The target is a glutaredoxin domain-containing protein from the Microgenomates group.

Target sequence: MVTIYQGEWCPYCKHVRDWIAENLNDIPLVFISVPHDRSERIKLKEISGQVFVPTLIDEETKTIIPDDDDKIIEYLSKKFRDKSPESRDKEFKEGDSRSIT

Starting antibody Fv, with heavy (H:) and light (L:) chains each numbered sequentially: VH: EVQLQQSGAELVKPGASVKLSCKASGYNFTEYAMHWVKQRPGRGLEWIGRINGDIRTTKYNLKFKSKATLTVDKPSSTAYMQLSSLTSEDSAVYYCARSGAGTSDPRMYWGQGTTLTVSS VL: QAVVTQESALTTSPGETVTLTCRSSTGAVTTLNWANWVQEKPRHLFTGLIGGTSNRNPGVPARFSGSLIGNKAALTITGAQTEDEAIYFCALLLNTLWVFGGGTKLTVL

Backbone model:
């Protein structure tokens, strides 16, 4: 289960959401919206040790990627796109430039 | 109440490195990112990058990615910017700023600036 | 290559209302661009005025207001004063990166 803590108003979260919309299909992901007030992000603080968003948690691999939209996108690309050898060759050689900041 | 106190002016030679500091007070340092901005006369303001005050994740303007390195010291609530391989193009006033984009306090607060002079 | 555009210079008189604008090359400015306005006075004296489109910083006079007008961010000074003569920069968060405008020199005569 992959969970992404985020806010609709957060532009870095929008970067992740937009990349997912363009690049992933039929992948079950959980989005959890956080309060605007960082002191109220109690669950996020407990799970990740910090309060910034976006934050990815993958329970299967026990991976936590806090506060890094680019690394979250790279992780999702490797986990869900790079299973195809042909797709991996093309995207790897160009780098993930379309998903970068 | 938010205050950002920057280190004093620097005069350095080309090719050297310098480390500028920005001490924050009046807010929870771990709840905000610290931003750095460059100002040259007649050239306006350029965003260099930011660093998370808690876990030290960074984002850089591509123009500065090989020039600037951002770090923090949480116990002292102090952010640092190291500039490497200095040239005359690095002579500028450098500001730290706390941005609240994506937070409940969206306002930006500025340090007083640090003048860097790189003399050939 | 996102660009933020401001008027290069504006002239006003004490007591008048003046509006500075901040345009993005990427499209209409919205609240998601987190517009910020900064005042620069001589000897690099920087004062944050407005953040997140319309939120005044503590101690900023009420004559300064921020808004969105016609796809741009705007800074309005209602009843300009001679001490408001300064350079005003806007900053927008565009495609996850902060971009500053070139600044508007406001003259109050």
């Amino acid at each position: 289960m992959v969970t992404i803590y985020q806010g609709e108003w957060c532009p870095y979260c929008k970067h992740v959401r937009d990349w997912i919309a363009e690049n992933l299909n039929d992948i079950p992901l959980v989005f959890i919206s956080v309060p605007h007030d960082r002191s109220e992000r109690i669950k996020l603080k407990e799970i990740s040790g910090q309060v910034f968003v976006p934050t990815l948690i993958d329970e299967e691999t026990k991976t936590i990627i806090p506060d890094d939209d680019d690394k979250i996108i790279e992780y999702l690309s490797k986990k869900f796109r790079d299973k195809s050898p042909e797709s991996r060759d093309k995207e790897f050689k160009e780098g993930d430039s379309r998903s970068i900041t | 109440e938010v205050q950002l106190q920057q280190s004093g002016a620097e005069l350095v030679k080309p090719g050297a490195s310098v480390k500028l500091s920005c001490k924050a007070s009046g807010y929870n340092f771990t709840e905000y990112a610290m931003h750095w901005v460059k100002q040259r006369p007649g050239r306006g303001l350029e965003w260099i990058g930011r660093i998370n005050g808690d876990i030290r994740t960074t984002k850089y303007n591509l123009k500065f990615k090989s020039k600037a390195t951002l770090t923090v010291d949480k116990p002292s609530s102090t952010a640092y910017m190291q500039l490497s391989s200095l040239t005359s193009e690095d002579s500028a006033v450098y500001y730290c700023a706390r941005s609240g984009a994506g937070t409940s306090d969206p306002r930006m607060y500025w340090g007083q600036g640090t003048t860097l002079t790189v003399s050939s | 290559q996102a660009v933020v555009t401001q008027e290069s210079a504006l002239t006003t008189s004490p007591g008048e209302t003046v509006t500075l604008t901040c345009r993005s090359s990427t499209g209409a400015v919205t609240t998601l661009n987190w517009a910020n306005w900064v005042q620069e006075k001589p000897r690099h004296l920087f004062t944050g005025l407005i953040g997140g489109t319309s939120n005044r910083n503590p101690g900023v006079p009420a004559r300064f207001s921020g808004s969105l007008i016609g796809n741009k961010a705007a800074l309005t000074i209602t009843g300009a004063q001679t001490e408001d003569e300064a350079i005003y920069f806007c900053a927008l968060l565009l495609n996850t990166l902060w971009v500053f405008g070139g600044g508007t020199k406001l003259t109050v005569l």

All the structures and binding effects that follow are computed, not measured.

## Trial 1: H:Thr30

We begin with H:Thr30→Asp in CDR-H1, where the threonine only grazes the target's Phe52. Predicted binding stays about the same. Aspartate is just as peripheral, which probably explains why the added charge matters little. The starting design remains our template, the best design so far.

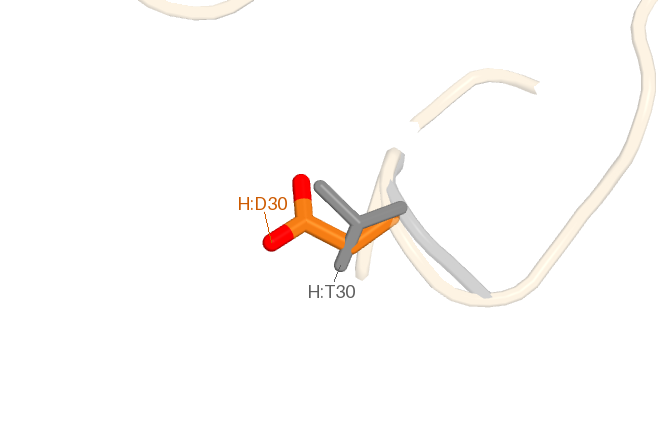
H:Thr30→Asp, with the old side chain gray and the new one orange; target residues, blue in close-ups, are too distant to appear here. Here and below, any dashes link polar atoms that lie close in one sampled model; a bond that most other predictions lack is treated as absent in the text.

## Trial 2: H:Asp54, H:Gly102 and L:Thr96

Now we combine H:Asp54→Ser, H:Gly102→Ser and L:Thr96→Asp. The two heavy-chain residues merely brush the target, while the threonine, in CDR-L3, rests against its Tyr12 and His15.

This variant is predicted to bind worse, and we keep the template. No reliable pose emerges. Putting a charge against two aromatic rings may be costly, but we cannot single out one mutation.

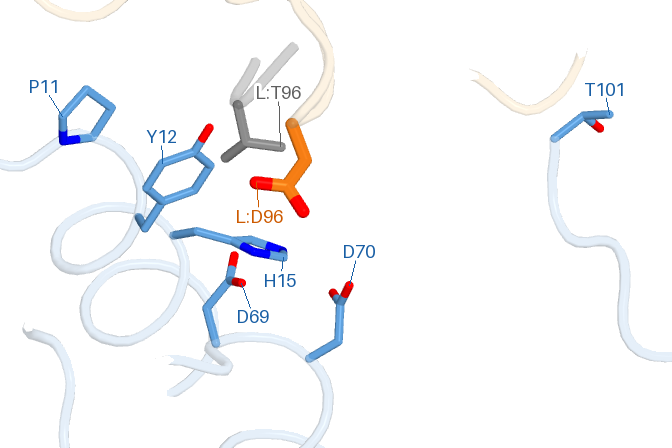
L:Thr96→Asp, with target residues including Tyr12, His15, Asp69 and Asp70.

## Trial 3: H:Thr57

H:Thr57→Leu replaces a CDR-H2 residue that hydrogen-bonds to the target's Asp67. The prediction is far worse binding, so threonine stays. We have no trustworthy pose to inspect, but leucine lacks the hydroxyl and would likely leave a greasy group beside a carboxylate.

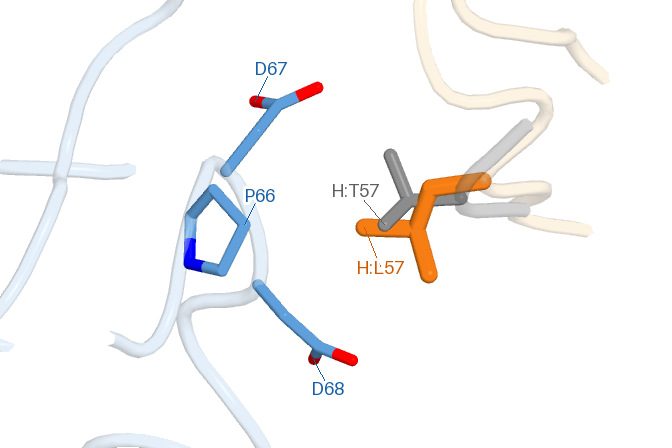
H:Thr57→Leu beside the target's Pro66, Asp67 and Asp68.

## Trial 4: H:Lys59

Nearby, we try H:Lys59→Ile. The lysine lies against the target's Tyr12 and forms salt bridges with Asp69 and Asp70.

With isoleucine, the design is predicted to bind far worse and is set aside. Its pose is uncertain, but the likely cost is the positive charge that complements this acidic patch.

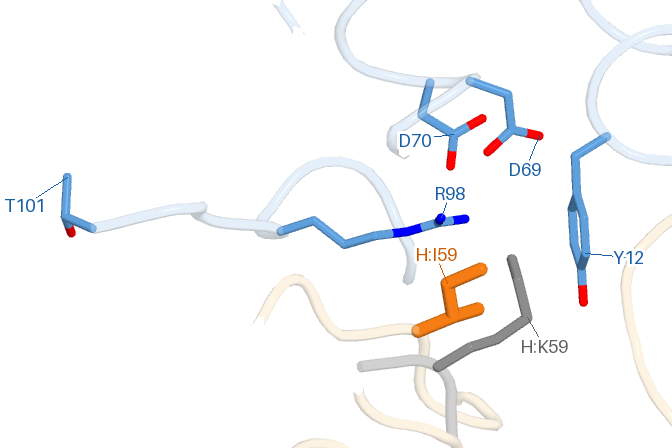
H:Lys59→Ile, with target residues including Tyr12, Asp69 and Asp70.

## Trial 5: H:Gly102

In CDR-H3, H:Gly102→Ala adds a methyl group where glycine skims the target's Trp9, His36, Arg38 and Arg41. The model sees essentially no change in binding. Alanine settles against Trp9 and the pose shifts, apparently without net benefit, so the template keeps glycine.

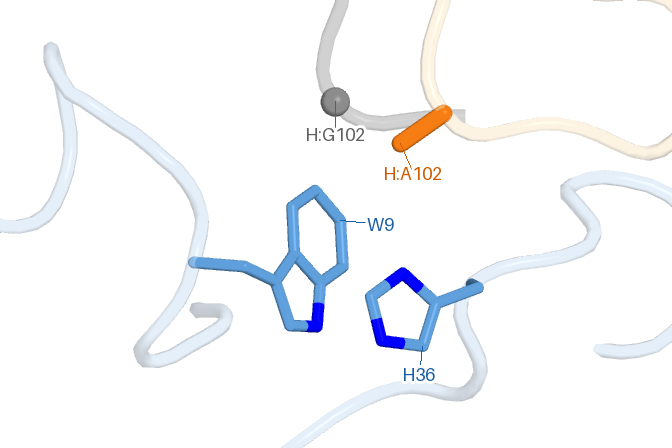
H:Gly102→Ala near the target's Trp9 and His36.

## Trial 6: H:Gly53

H:Gly53→Ala makes the same substitution in CDR-H2, at a residue with no consistent target contact. This design is predicted to bind far better, and it becomes the template.

Alanine makes no lasting contact either, but the pose shifts. H:Asp54 and H:Ile55 now meet the target's Phe52, and H:Ile55 also reaches Asp67, while H:Thr103 leaves Arg38. Alanine restricts the backbone more than glycine does, so it may help indirectly by shaping the loop.

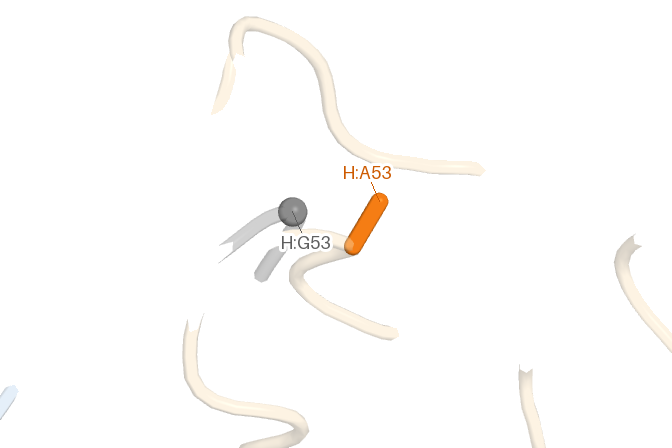
H:Gly53→Ala, with no target residue near enough to show.

## Trial 7: L:Leu93

L:Leu93→Val shortens a CDR-L3 side chain that sits against the target's Pro11 and Tyr12. Better binding is predicted, and we carry valine forward.

Valine keeps both partners. Elsewhere, L:Leu32 gains contact with the target's Cys10, H:Ser104 with His36 and H:Thr103 with Arg38, while H:Ile55 loses Phe52 and H:Thr103 loses Trp9. The smaller side chain may let neighboring loops fit more closely.

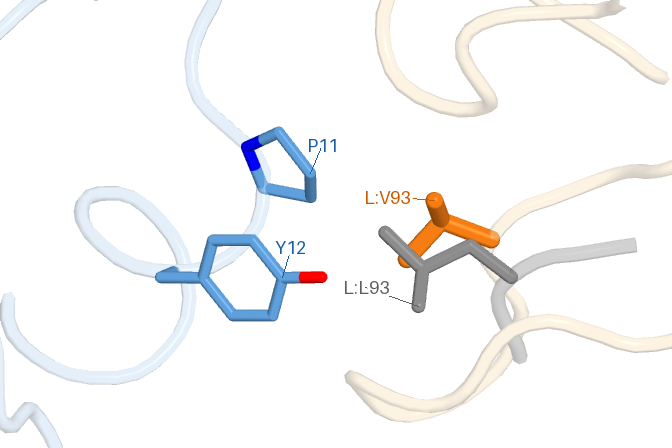
L:Leu93→Val with the target's Pro11 and Tyr12.

## Trial 8: H:Glu31, H:Asp54 and H:Ile55

Next come H:Glu31→Asp, H:Asp54→Asn and H:Ile55→Val together. The glutamate makes a backbone hydrogen bond to the target's Arg38, the aspartate brushes Gly49 and Gln50, and the isoleucine leans on Gln50 and Pro66.

The combination is predicted to bind better, and all three enter the template. H:Asp31 and H:Val55 preserve the old contacts, while H:Asn54 rests on the target's Phe52 and H:Asn52 leaves it. H:Thr57 adds a hydrogen bond to the backbone of Asp67. Removing a negative charge from a loop facing an acidic patch could help, though no mutation can take the credit alone.

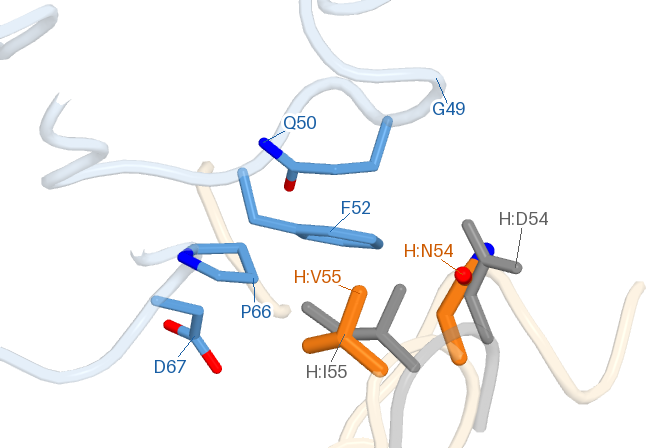
H:Ile55→Val and H:Asp54→Asn, with target residues including Gln50, Phe52, Pro66 and Asp67.

## Trial 9: H:Tyr32, H:Thr57 and L:Val93

This trial joins H:Tyr32→Lys, H:Thr57→Glu and L:Val93→Leu. The tyrosine grazes the target's Arg38, the threonine hydrogen-bonds to both the side chain and backbone of Asp67, and the valine contacts Pro11 and Tyr12.

Predicted binding is far worse, so the template stands. Leucine keeps valine's partners and lysine finds no stable contact, while glutamate lands near the target's Asp68, Asp69 and Asp70. The pose shifts, separating H:Arg50 from Asp67, H:Asp31 from Arg38 and H:Val55 from Gln50. Charge repulsion is a plausible cause, although the other mutations may contribute.

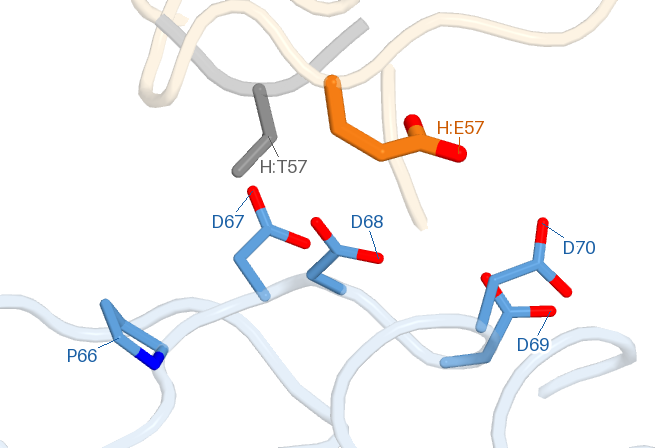
H:Thr57→Glu alongside the target's Pro66 and Asp67 through Asp70.

## Trial 10: H:Ser104

H:Ser104→Met changes a CDR-H3 serine that nestles against the target's Trp9 and His36 and hydrogen-bonds to the histidine. The mutant is predicted to bind worse, and we retain serine.

Methionine finds no steady partner. The pose shifts and, despite some new packing elsewhere, H:Gly102 loses its backbone hydrogen bond to the target's Arg41. This spot seems to suit a small polar side chain.

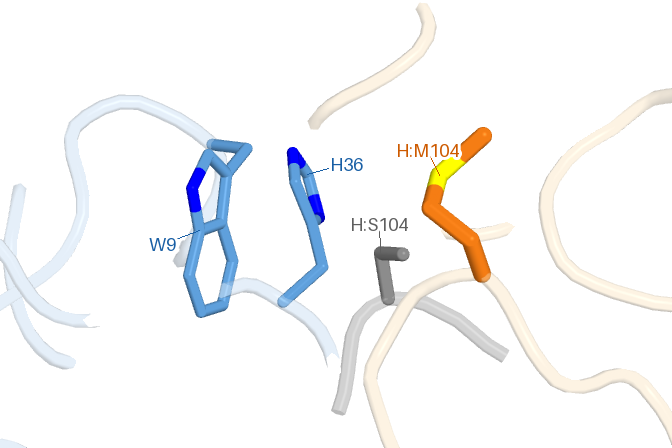
H:Ser104→Met with the target's Trp9 and His36.

## Trial 11: H:Tyr32

H:Tyr32→Phe removes the hydroxyl from a CDR-H1 ring that only just reaches the target's Arg38. It is predicted to bind about equally well, leaving the template unchanged. Phenylalanine makes the same glancing contact, suggesting that the hydroxyl adds little.

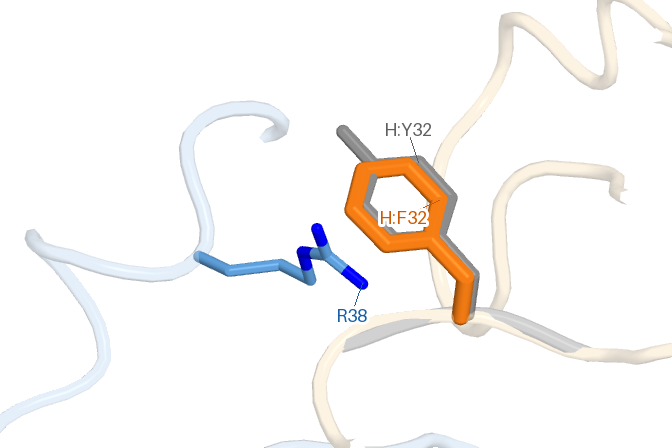
H:Tyr32→Phe near the target's Arg38.

## Trial 12: H:Arg50, H:Asn52 and H:Ser104

Here we make H:Arg50→Tyr, H:Asn52→Gln and H:Ser104→Gly. Arginine forms a salt bridge with the target's Asp67, asparagine hydrogen-bonds to that same residue, and serine engages Trp9 and His36.

The model predicts worse binding, and none is kept. Glutamine preserves the hydrogen bond and adds contact with the target's Phe52, but tyrosine only brushes Tyr12 and glycine gives up His36. H:Thr57 also loses its bond to the Asp67 side chain, and H:Ala101 its backbone bond to Arg38. The lost polar contacts probably outweigh the new packing, though we cannot divide the blame.

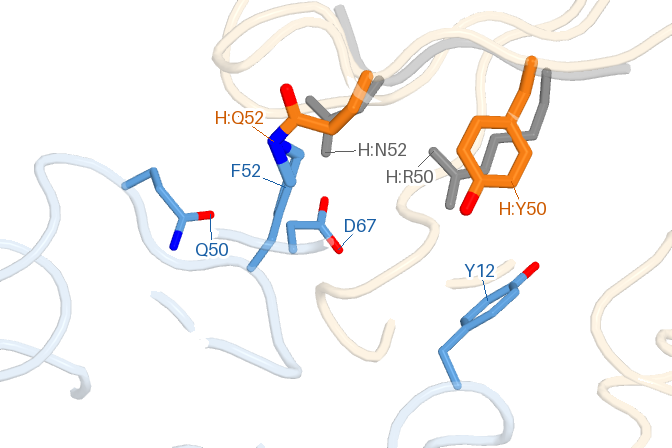
H:Asn52→Gln and H:Arg50→Tyr with the target's Tyr12, Gln50, Phe52 and Asp67.

## Trial 13: L:Val93

Now we take L:Val93→Leu alone, at the contact with the target's Pro11 and Tyr12. The leucine version is predicted to bind worse, so valine stays.

Leucine touches the same pair, but L:Trp34 loses its hydrogen bond and packing with the target's Trp9, and H:Val55 trades Pro66 for Phe52. As in trial 7, the size of this side chain appears to affect how its neighbors fit.

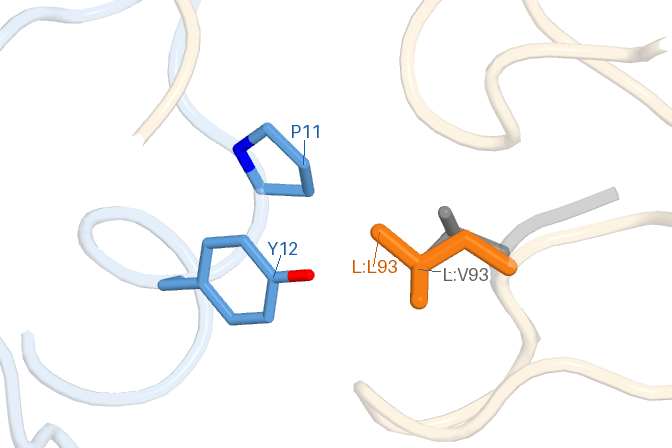
L:Val93→Leu with the target's Pro11 and Tyr12.

## Trial 14: L:Leu32

L:Leu32→Phe enlarges a CDR-L1 residue lying across the target's Trp9, Cys10, Pro11 and Lys14. Predicted binding hardly moves, and we keep leucine. The ring exchanges Pro11 for Glu8, while L:Trp34 loses its hydrogen bond to Trp9, so gains and losses may cancel.

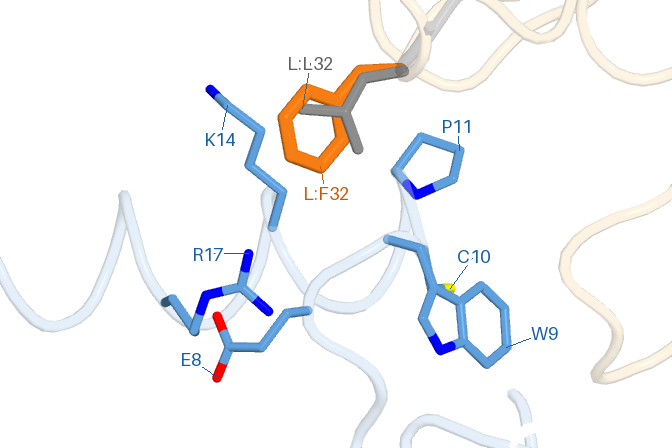
L:Leu32→Phe, with target residues including Glu8, Trp9, Cys10, Pro11 and Lys14.

## Trial 15: L:Trp34

In the same loop, L:Trp34→Phe replaces an indole that contacts the target's Trp9, Pro11 and Tyr12 and hydrogen-bonds to the Trp9 backbone. Binding is predicted to be far worse, so tryptophan stays.

Phenylalanine still reaches Trp9 and Pro11 but loses Tyr12 and the hydrogen bond, and L:Leu32 slips off Pro11. That bond also disappears in trial 14 at little net cost, so the indole's larger surface probably matters too.

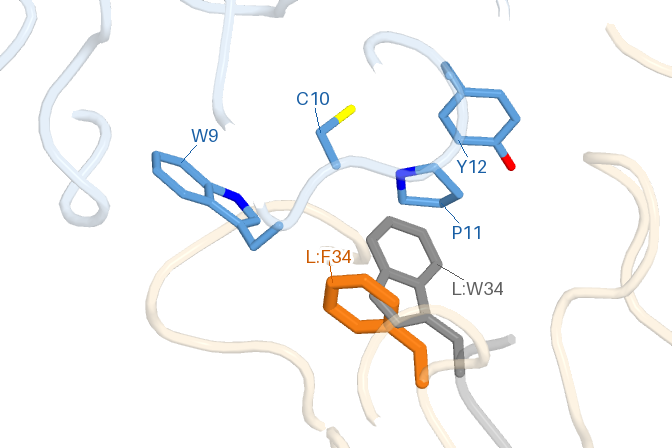
L:Trp34→Phe with the target's Trp9, Cys10, Pro11 and Tyr12.

## What this target wants

The best design is the template from trial 8, predicted to bind far better than the start, with a confidently modelled interface. It carries H:Glu31→Asp, H:Gly53→Ala, H:Asp54→Asn, H:Ile55→Val and L:Leu93→Val.

Final sequence: VH: EVQLQQSGAELVKPGASVKLSCKASGYNFTDYAMHWVKQRPGRGLEWIGRINANVRTTKYNLKFKSKATLTVDKPSSTAYMQLSSLTSEDSAVYYCARSGAGTSDPRMYWGQGTTLTVSS VL: QAVVTQESALTTSPGETVTLTCRSSTGAVTTLNWANWVQEKPRHLFTGLIGGTSNRNPGVPARFSGSLIGNKAALTITGAQTEDEAIYFCALVLNTLWVFGGGTKLTVL

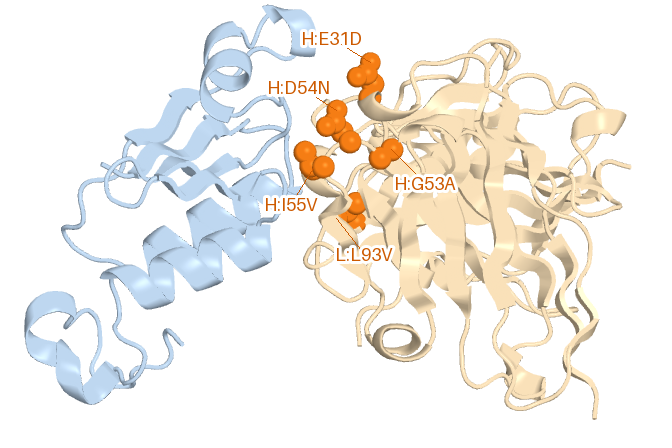
The final complex, with the target pale blue, the binder pale orange and side chains that differ from the start as orange spheres.

Opposite the target's acidic stretch, Asp67 to Asp70, the predictions favor positive charges and hydrogen-bond donors: H:Lys59 and H:Thr57 most clearly, supported by H:Arg50 and H:Asn52. In that loop they also favor H:Ala53, apparently for shape. H:Asn54 and H:Val55, favored as a set with H:Asp31, cover the target's Phe52, Gln50 and Pro66.

Around the target's Trp9, Pro11 and Tyr12, they favor the broad indole of L:Trp34 and the compact L:Val93, with leucine or phenylalanine at L:32. Small, polar H:Ser104 suits the target's His36, while backbone hydrogen bonds from H:Asp31, H:Ala101 and H:Gly102 hold Arg38 and Arg41.

The predictions argue against hydrophobic replacements at H:57 and H:59, probably against negative charge near the acidic stretch, and against extra bulk at H:104 or L:93 or a smaller ring at L:34.